Sequence changes in a minibinder against an Enterobacterales pathogenicity island protein

The binder covers a largely hydrophobic surface of the target, a pathogenicity island protein from Enterobacterales, where a helix lies beside strand and loop residues. It is a 67-residue minibinder that meets this surface mainly through its first and third helices. All structures are computed, and the effect of each mutation is inferred from those predictions rather than measured.

Target sequence: MKNKPVIGISECLTGAAVRFDGGHKRMDFVMNSLAPWVTYKTICPEVAIGLPVPRPALRLIQTTSGDIRMRYSHAPYDDITDKNECFCRFGFCQRMGELAGFIVCAKSPSCGMERVRLYDEKGNRGRKAGTGLFTAAMMAKYPWLRWKKMVACTIRYYARILSNASSH

Starting binder sequence: QKFKFTEEEAEILFFILRETFKRRGKENGEGEKEFEELFNALMKSSSTESFQSAYQKILAFMKKLLQ

Here is the predicted structure of the unmutated complex.
């Protein structure tokens, strides 16, 4: 008997309280509709590299040289780019193994597939033209892997997230 | 609201159901016709009730097939 496909997933989508503010983005679709058919392997890239919960929000910074860095939004603005790169190069495969696909949370500085806000080094808001550094590294390393985003995570799921927090 | 899969959620669900069916430990096409009929009924559903009914049918079929 063949096993269910193994799907990597951003851990916050399963309800884990791993977001920077201690929250989550649990999706009923993920947990109720998909879960019977897959084996999930969860990952929060920021927690995997040792960042605490809660933590200051992270931002993507485009430097004057054009490089993209991931830094805390509050002083002393610690830069975690190299820790993320090390995890993507060496830690991810050992932890995740072979995957049939991956589901990422939209708009996250780590996990967003597109339209992640870029900032300049002075903290001014730039364009929504970035890709989360974890996701960018993974898509480059595994171009054959089927990646899917959950666009509703950032906009349409606020009402669901509130509902899951038992507001009604 | 009664039926709330977004278009993207439905796309993911359809991809996963087909992948799981493909990994079923295959037989000589056994169950393929019934899978396609149930899968098409799921894709064509237009209300929460019809979707839930179609979903429960394909769920039962897949559970039996994967035993």
């Amino acid at each position: 008997m063949k096993n269910k496909p193994v799907i990597g997933i951003s851990e916050c989508l399963t309800g884990a309280a791993v977001r920077f503010d201690g929250g989550h983005k649990r999706m009923d679709f993920v947990m109720n509709s998909l879960a019977p058919w897959v084996t999930y392997k969860t990952i929060c890239p920021e927690v995997a590299i040792g960042l605490p919960v809660p933590r200051p929000a992270l931002r993507l910074i485009q430097t004057t040289s054009g490089d993209i860095r991931m830094r805390y939004s509050h002083a002393p603005y610690d830069d975690i780019t190299d820790k993320n790169e090390c995890f993507c190069r060496f830690g991810f495969c050992q932890r995740m193994g072979e995957l049939a696909g991956f589901i990422v949370c939209a708009k996250s500085p780590s996990c967003g597939m597109e339209r992640v806000r870029l900032y300049d080094e002075k903290g001014n808001r730039g364009r929504k033209a970035g890709t989360g550094l974890f996701t960018a590294a993974m898509m480059a390393k595994y171009p054959w892997l089927r990646w899917k985003k959950m666009v509703a995570c950032t906009i349409r799921y606020y009402a669901r997230i509130l509902s899951n927090a038992s507001s009604h | 609201q009664k039926f709330k899969f977004t278009e993207e959620e439905a796309e993911i669900l359809f991809f996963i159901l087909r992948e799981t069916f493909k990994r079923r430990g295959k037989e000589n096409g056994e169950g393929e016709k019934e899978f396609e009929e149930l899968f098409n009924a799921l894709m064509k559903s237009s209300s929460t009730e019809s979707f839930q009914s179609a979903y429960q049918k394909i769920l039962a079929f897949m559970k039996k097939l994967l035993q």

In the starting model, the binder's first helix runs from target Phe29, past Leu34 and Trp37, to Pro5, while its third helix meets target Ser33 and Trp37. Each candidate is made by mutating the current lead, initially this starting binder.

Against the current lead, Phe5Tyr, Ile16Leu and Arg23Glu together likely lose on binding by a wide margin. No reliable complex is predicted. In the lead, binder Phe5 rests on target Phe29 and Ser33, Ile16 sits among target Ile7, Leu34, Trp37 and Val38, and Arg23 lies against target Lys2 and Pro5. An added hydroxyl, shifted branching and a reversed charge could each disturb these contacts.

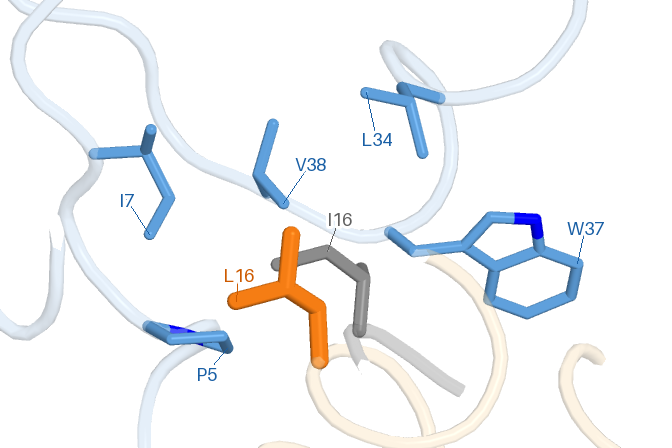
Ile16Leu is overlaid on the earlier pose near target Ile7, Leu34, Trp37 and Val38, with the old side chain gray, the new one orange and target residues blue. These views use one predicted model apiece and draw its polar contacts as dashes; the text goes by what most predictions agree on, which may be fewer bonds.

When Thr6Gln, Glu9Val and Leu59Met are introduced, predicted binding declines sharply. The model finds no dependable placement. Binder Thr6 only grazes the target in the lead, whereas Glu9 contacts target Phe29 and Leu59 contacts target Trp37. Valine's shorter reach or methionine's greater flexibility may loosen the packing on these rings.

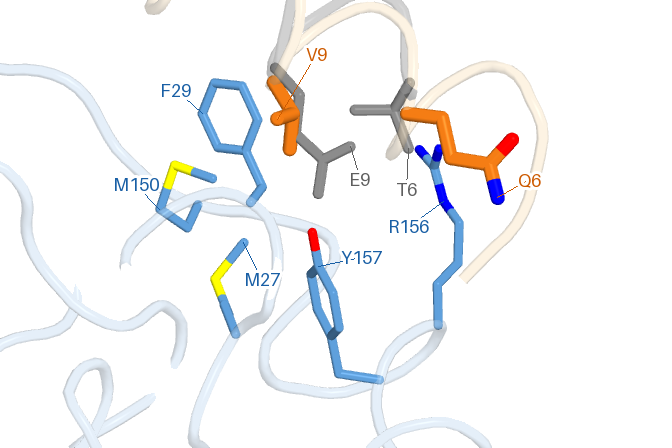
Glu9Val and Thr6Gln are overlaid on the earlier pose near target Phe29 and Arg156.

Modeling suggests that, with Glu8Arg and Tyr55Phe, the binder roughly retains its affinity. The pose shifts, and Arg8 only brushes target Lys149, which Glu8 lay against. Phe55, lacking the hydroxyl, loses the hydrogen bond to the target Ser33 backbone. Neither interaction seems essential here, and the lead is unchanged.

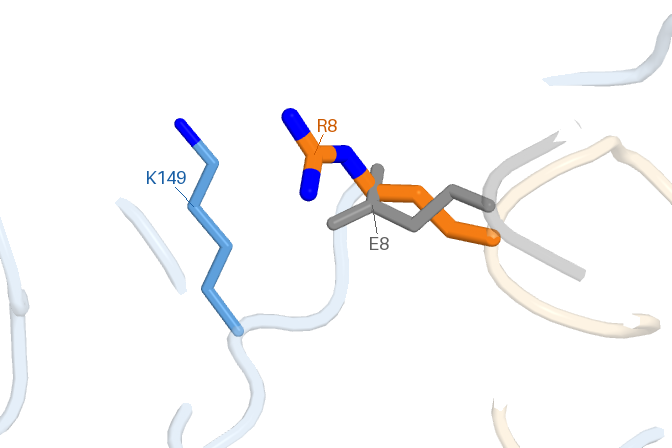
Glu8Arg is shown beside target Lys149, with the old binder overlaid on the new pose.

For Phe5Ala, Arg23Lys and Arg24Lys, the predicted call is worse. The binding mode becomes uncertain. Both lysines preserve the positive charge near the target's N-terminus, but alanine removes the ring that covered target Phe29 and Ser33. That is a plausible cause, although the mutations are not separated.

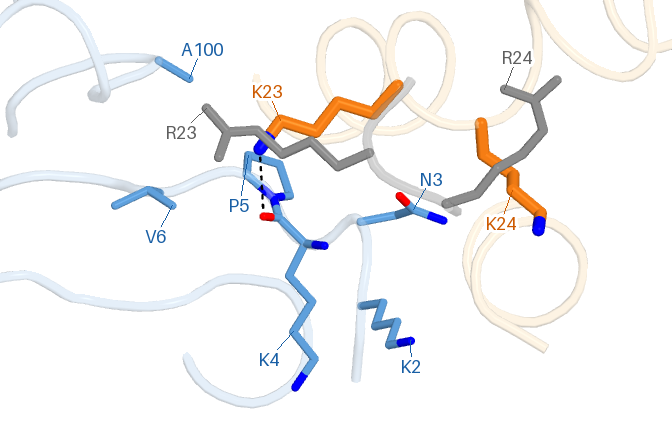
Arg23Lys and Arg24Lys are shown near target Lys2, Asn3, Lys4 and Pro5.

Against the current lead, Leu17Met and Thr20Asn likely win on binding. Both first-helix positions keep their roles: Met17 lies on target Trp37, and Asn20 hydrogen-bonds to its backbone. The pose adjusts so that binder Ile16 also reaches target Pro5. Methionine's sulfur often sits well against aromatic rings, and the amide may offer better bonding geometry, but neither can be credited alone. Both mutations are carried forward.

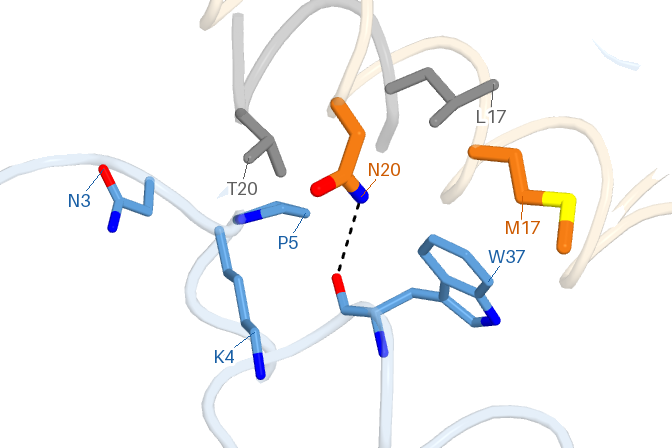
Thr20Asn and Leu17Met are shown with target Pro5 and Trp37.

With Ile16Leu and Glu19Met introduced, predicted binding falls steeply. No convincing complex forms in the model. Binder Ile16 occupied the middle of the hydrophobic patch, and Glu19 lay on target Pro5. Leucine at position 16 has now accompanied two large losses, suggesting that shape matters here as well as hydrophobicity.

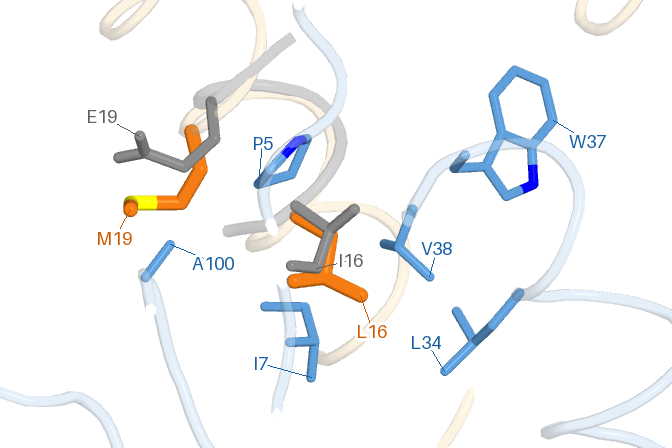
Ile16Leu and Glu19Met are shown near target Pro5, Ile7, Leu34 and Val38.

Modeling suggests that Phe15Val and Arg23Asn cost the binder affinity. Phe15 rested on target Arg146, whereas the smaller valine finds no lasting partner. Asn23 trades packing on target Lys4 and Pro5 for a hydrogen bond to the target Asn3 backbone. The shifted binder also loses contacts with target Trp37, Lys149 and Met150, so the new bond apparently cannot offset the lost packing.

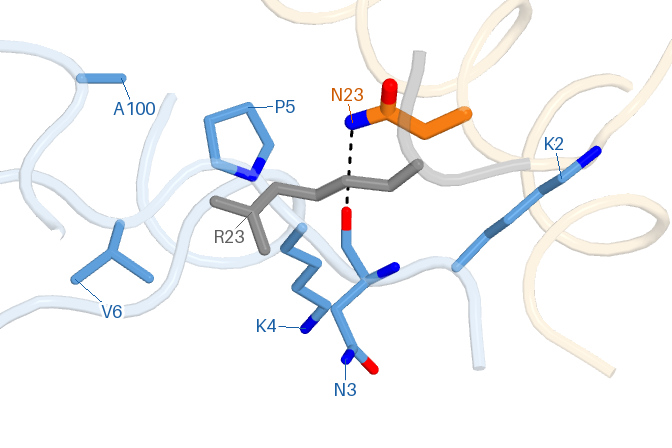
Arg23Asn is shown near target Asn3, Lys4 and Pro5.

The predicted call on Glu7Arg, Phe15Asn and Glu19Pro is much worse. The binder has no well-defined pose. Its Glu7 only skimmed the target around Arg156, but Phe15 and Glu19 lay against target Arg146 and Pro5, respectively. Asparagine removes an aromatic face, and proline, which lacks a backbone amide hydrogen, probably distorts the main binding helix.

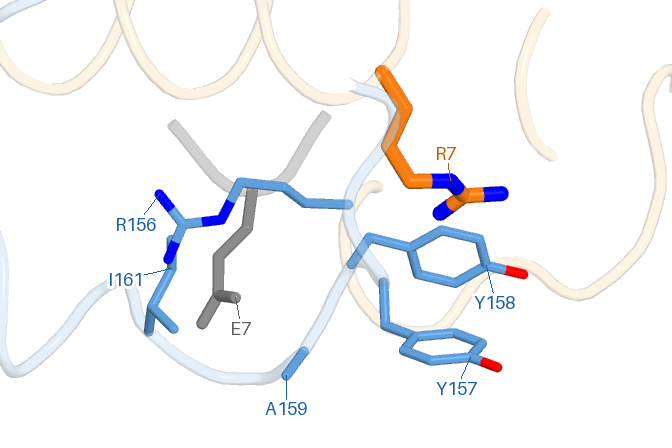
Glu7Arg is overlaid on the earlier pose near target Arg156, Tyr157 and Tyr158.

Relative to the current lead, Ile12Phe and Ser53Lys likely lose heavily on binding. The complex is no longer reliably predicted. Binder Ser53, in the third helix, had no persistent target contact, while Ile12 fitted among target Phe29, Leu34, Lys148 and Met150. Suspicion therefore falls on the rigid ring, which may not fit that space.

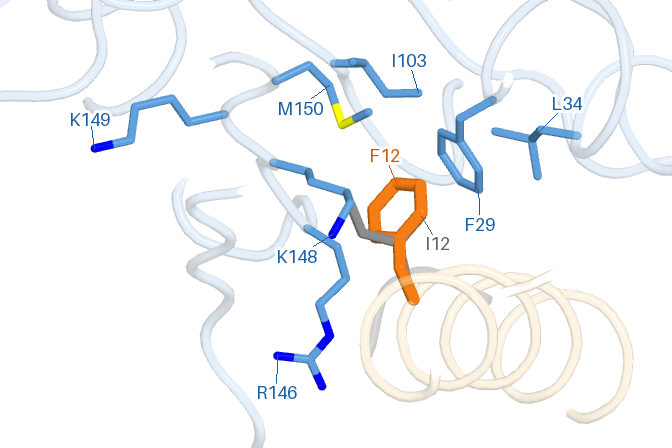
Ile12Phe is shown among target Phe29, Leu34, Lys148 and Met150.

When Ile16Val and Arg23Leu are introduced, predicted binding improves. Val16 keeps target Ile7, Leu34 and Val38 but releases Pro5 and Trp37, and Leu23 takes over the arginine's packing on target Lys4 and Pro5. In the adjusted pose, binder Asn20 gains target Pro5, while Glu11 loses its salt bridge to target Lys148. Valine preserves isoleucine's beta branching, and leucine may suit the proline ring and lysine stem without bringing like charges together. The pair joins the lead.

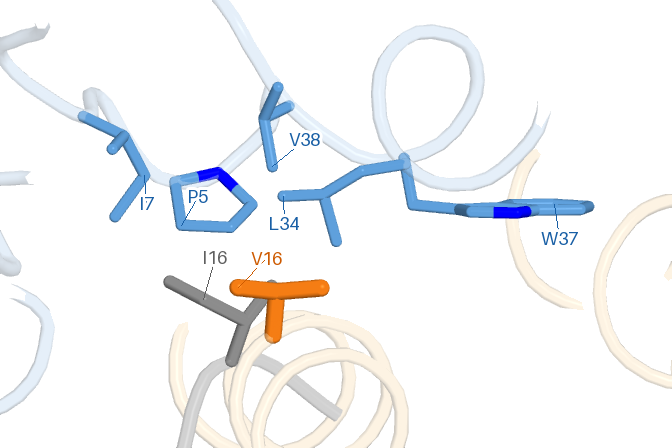
Ile16Val is shown among target Pro5, Ile7, Leu34, Trp37 and Val38.

Modeling suggests that Ile12Leu and Arg24Tyr cause a large loss of affinity. Leu12 keeps target Phe29 and Leu34 and exchanges Tyr158 for Ile103, Lys148 and Met150. Tyr24 retains the hydrogen bond that Arg24 now makes to the target Asn3 backbone. Binder Val16 loses target Ile7 as the pose moves, but the contacts do not explain so large a decline.

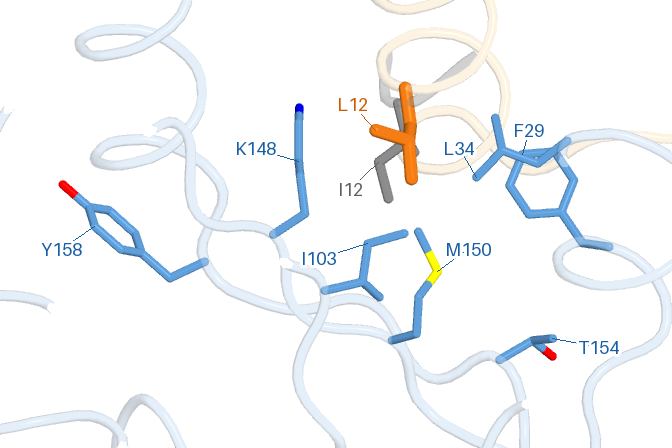
Ile12Leu is shown with target Phe29, Leu34, Ile103 and Met150.

For Leu13Lys, Met17Glu and Leu23Phe, the prediction is far worse. No credible pose emerges. Binder Leu13 covered target Phe29 and Leu34, and Met17 covered target Trp37, so two charges land on nonpolar surface, where shedding their water is probably costly. The effect of a bulkier residue beside target Lys4 and Pro5 cannot be separated from this.

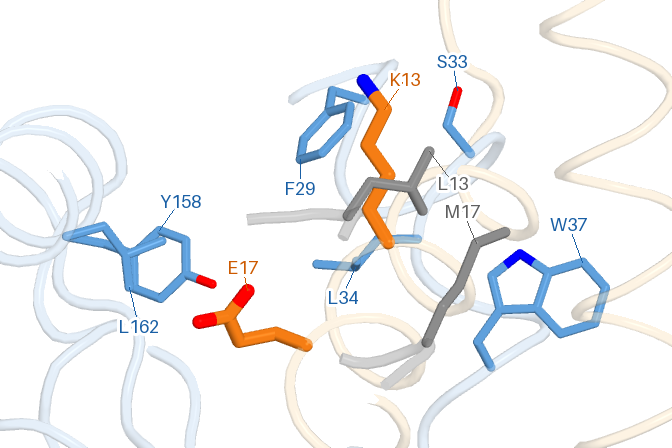
Leu13Lys and Met17Glu are overlaid on the earlier pose near target Phe29, Leu34 and Trp37.

Against the current lead, Ile12Phe and Arg24Asn likely lose on binding. Phe12 keeps target Leu34 but leaves Phe29 and Tyr158 for Ile7, Ile103, Arg146 and Lys148. Asn24 keeps the backbone bond to target Asn3 and adds further contact with that residue, while binder Leu66 loses target Trp37. The ring seems to be accommodated by moving the binder, at a price the added contacts do not repay.

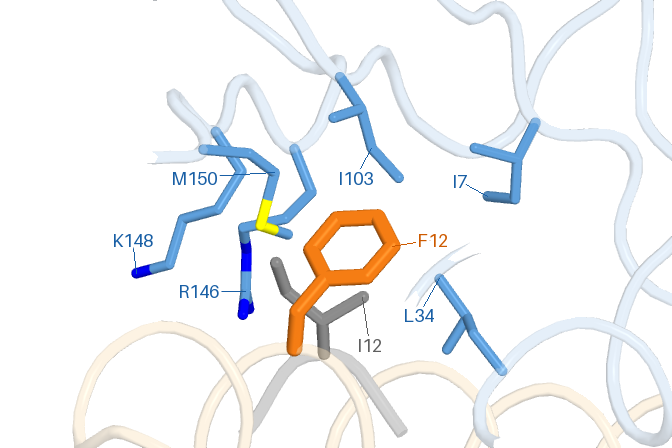
Ile12Phe is shown near target Leu34, Ile103 and Arg146, with the old binder overlaid on the new pose.

Once Phe5Met, Glu8Leu and Gln67Leu are introduced, predicted binding declines. Met5 holds target Phe29 but not Ser33, Leu8 moves from target Ile155 to Met27, and position 67 stays clear of the target. Binder Phe15 gains target Ile7 and Gly101, but Ile12 loses target Phe29, and Val16 loses target Ile7 and Leu34. This rearrangement of the central packing may explain the loss.

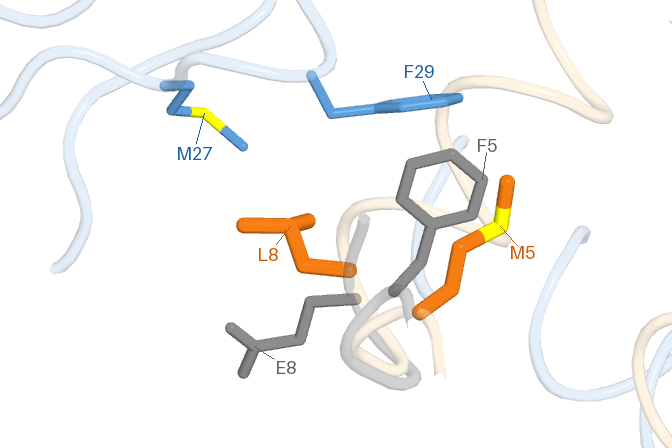
Glu8Leu and Phe5Met are shown with target Met27 and Phe29, with the old binder overlaid on the new pose.

Modeling suggests that, with Glu7Arg, Ile12Phe and Asn28Ser, the binder loses affinity. Positions 7 and 28 make no stable target contact before or after. Phe12 again leaves target Phe29 for Ile103, Arg146 and Lys148. Binder Leu13 slides from target Phe29 toward Trp37, and Val16 exchanges target Leu34 and Val38 for Pro5 and Ala100. The ring at position 12 again appears to push the helix out of place.

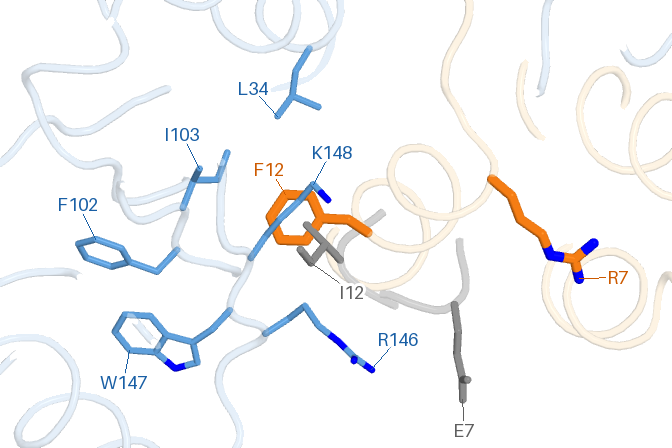
Ile12Phe and Glu7Arg are shown with target Leu34, Ile103 and Arg146, with the old binder overlaid on the new pose.

The modelled verdict on Glu8Asp, Glu9His and Glu11Gln is worse. The shorter Asp8 nearly loses target Ile155, His9 stays on target Phe29, and Gln11, previously almost free, meets target Ala159. Although binder Phe15 and Tyr55 gain contacts, Phe5 loses target Ser33, Ile12 loses target Phe29, and Val16 loses target Ile7. Changes at the rim thus seem able to unsettle the center.

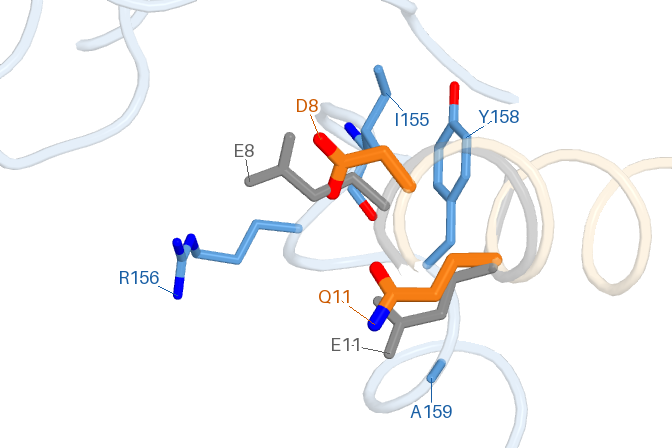
Glu8Asp and Glu11Gln are shown near target Ile155 and Ala159, with the old binder overlaid on the new pose.

Compared with the current lead, Leu13Phe, Leu59Val and Lys63Arg likely win on binding. Phe13 gives up target Leu34 but stays on Phe29, where contact between two rings may be favorable. In the third helix, Val59 still meets target Trp37, and Arg63, like the lysine, only grazes it. The shifted pose brings binder Phe15 and Glu19 onto target Ala100 and restores the hydrogen bond from binder Tyr55 to the target Ser33 backbone. The gain belongs to the set, and all three mutations are kept.

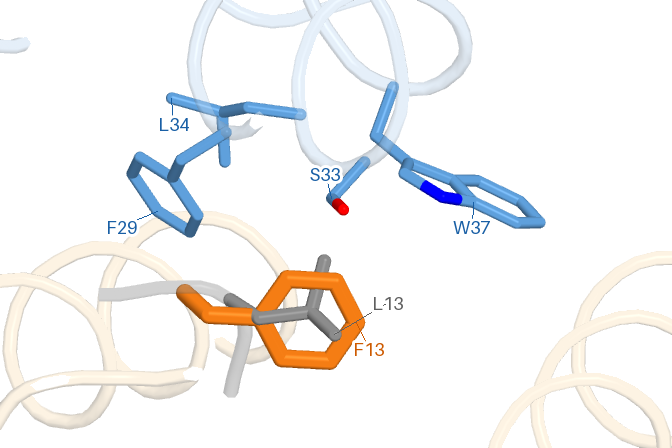
Leu13Phe is shown with target Phe29, Ser33, Leu34 and Trp37.

This candidate is the best overall, with a confidently modelled interface and far better predicted binding than the starting binder. It carries Leu13Phe, Ile16Val, Leu17Met, Thr20Asn, Arg23Leu, Leu59Val and Lys63Arg.

Final binder sequence: QKFKFTEEEAEIFFFVMRENFKLRGKENGEGEKEFEELFNALMKSSSTESFQSAYQKIVAFMRKLLQ

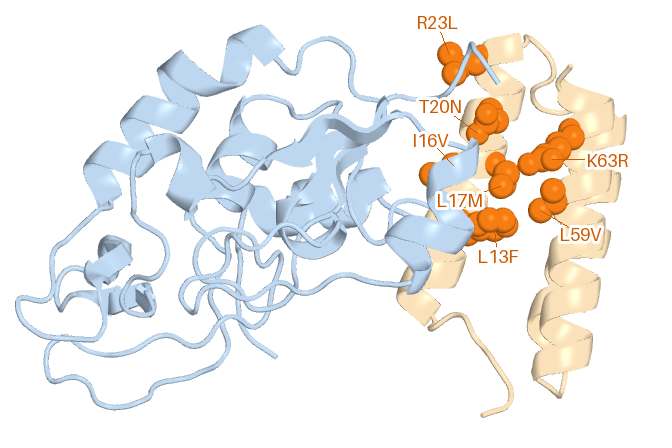
The final complex is shown with the target pale blue, the binder pale orange and side chains that differ from the start as orange spheres.

Although no mutation is tested alone, the predictions favor closely fitted hydrophobic coverage of target Phe29, Leu34 and Trp37. At the center, they favor beta-branched binder residues: isoleucine at 12, on target Phe29, Leu34 and Ile103, and valine at 16, on target Leu34, Trp37 and Val38. Phenylalanines at binder positions 5 and 13 and glutamate at 9 cover target Phe29, and phenylalanine at 15 meets target Ala100 and Val151. Target Trp37 takes nonpolar side chains from binder Met17, Val59 and Met62, and a hydrogen bond to its backbone from Asn20. Near target Asn3, Lys4 and Pro5, the favored binder residues are glutamate at 19, leucine at 23 and arginine at 24.

The predictions argue against phenylalanine or leucine at binder position 12, leucine at 16, charges at 13 and 17, proline within the first helix, and replacing Phe5 or Phe15. Extra contacts are not enough when they displace the central packing, whereas the hydrogen bond from binder Tyr55 and the salt bridge from binder Glu11 appear dispensable.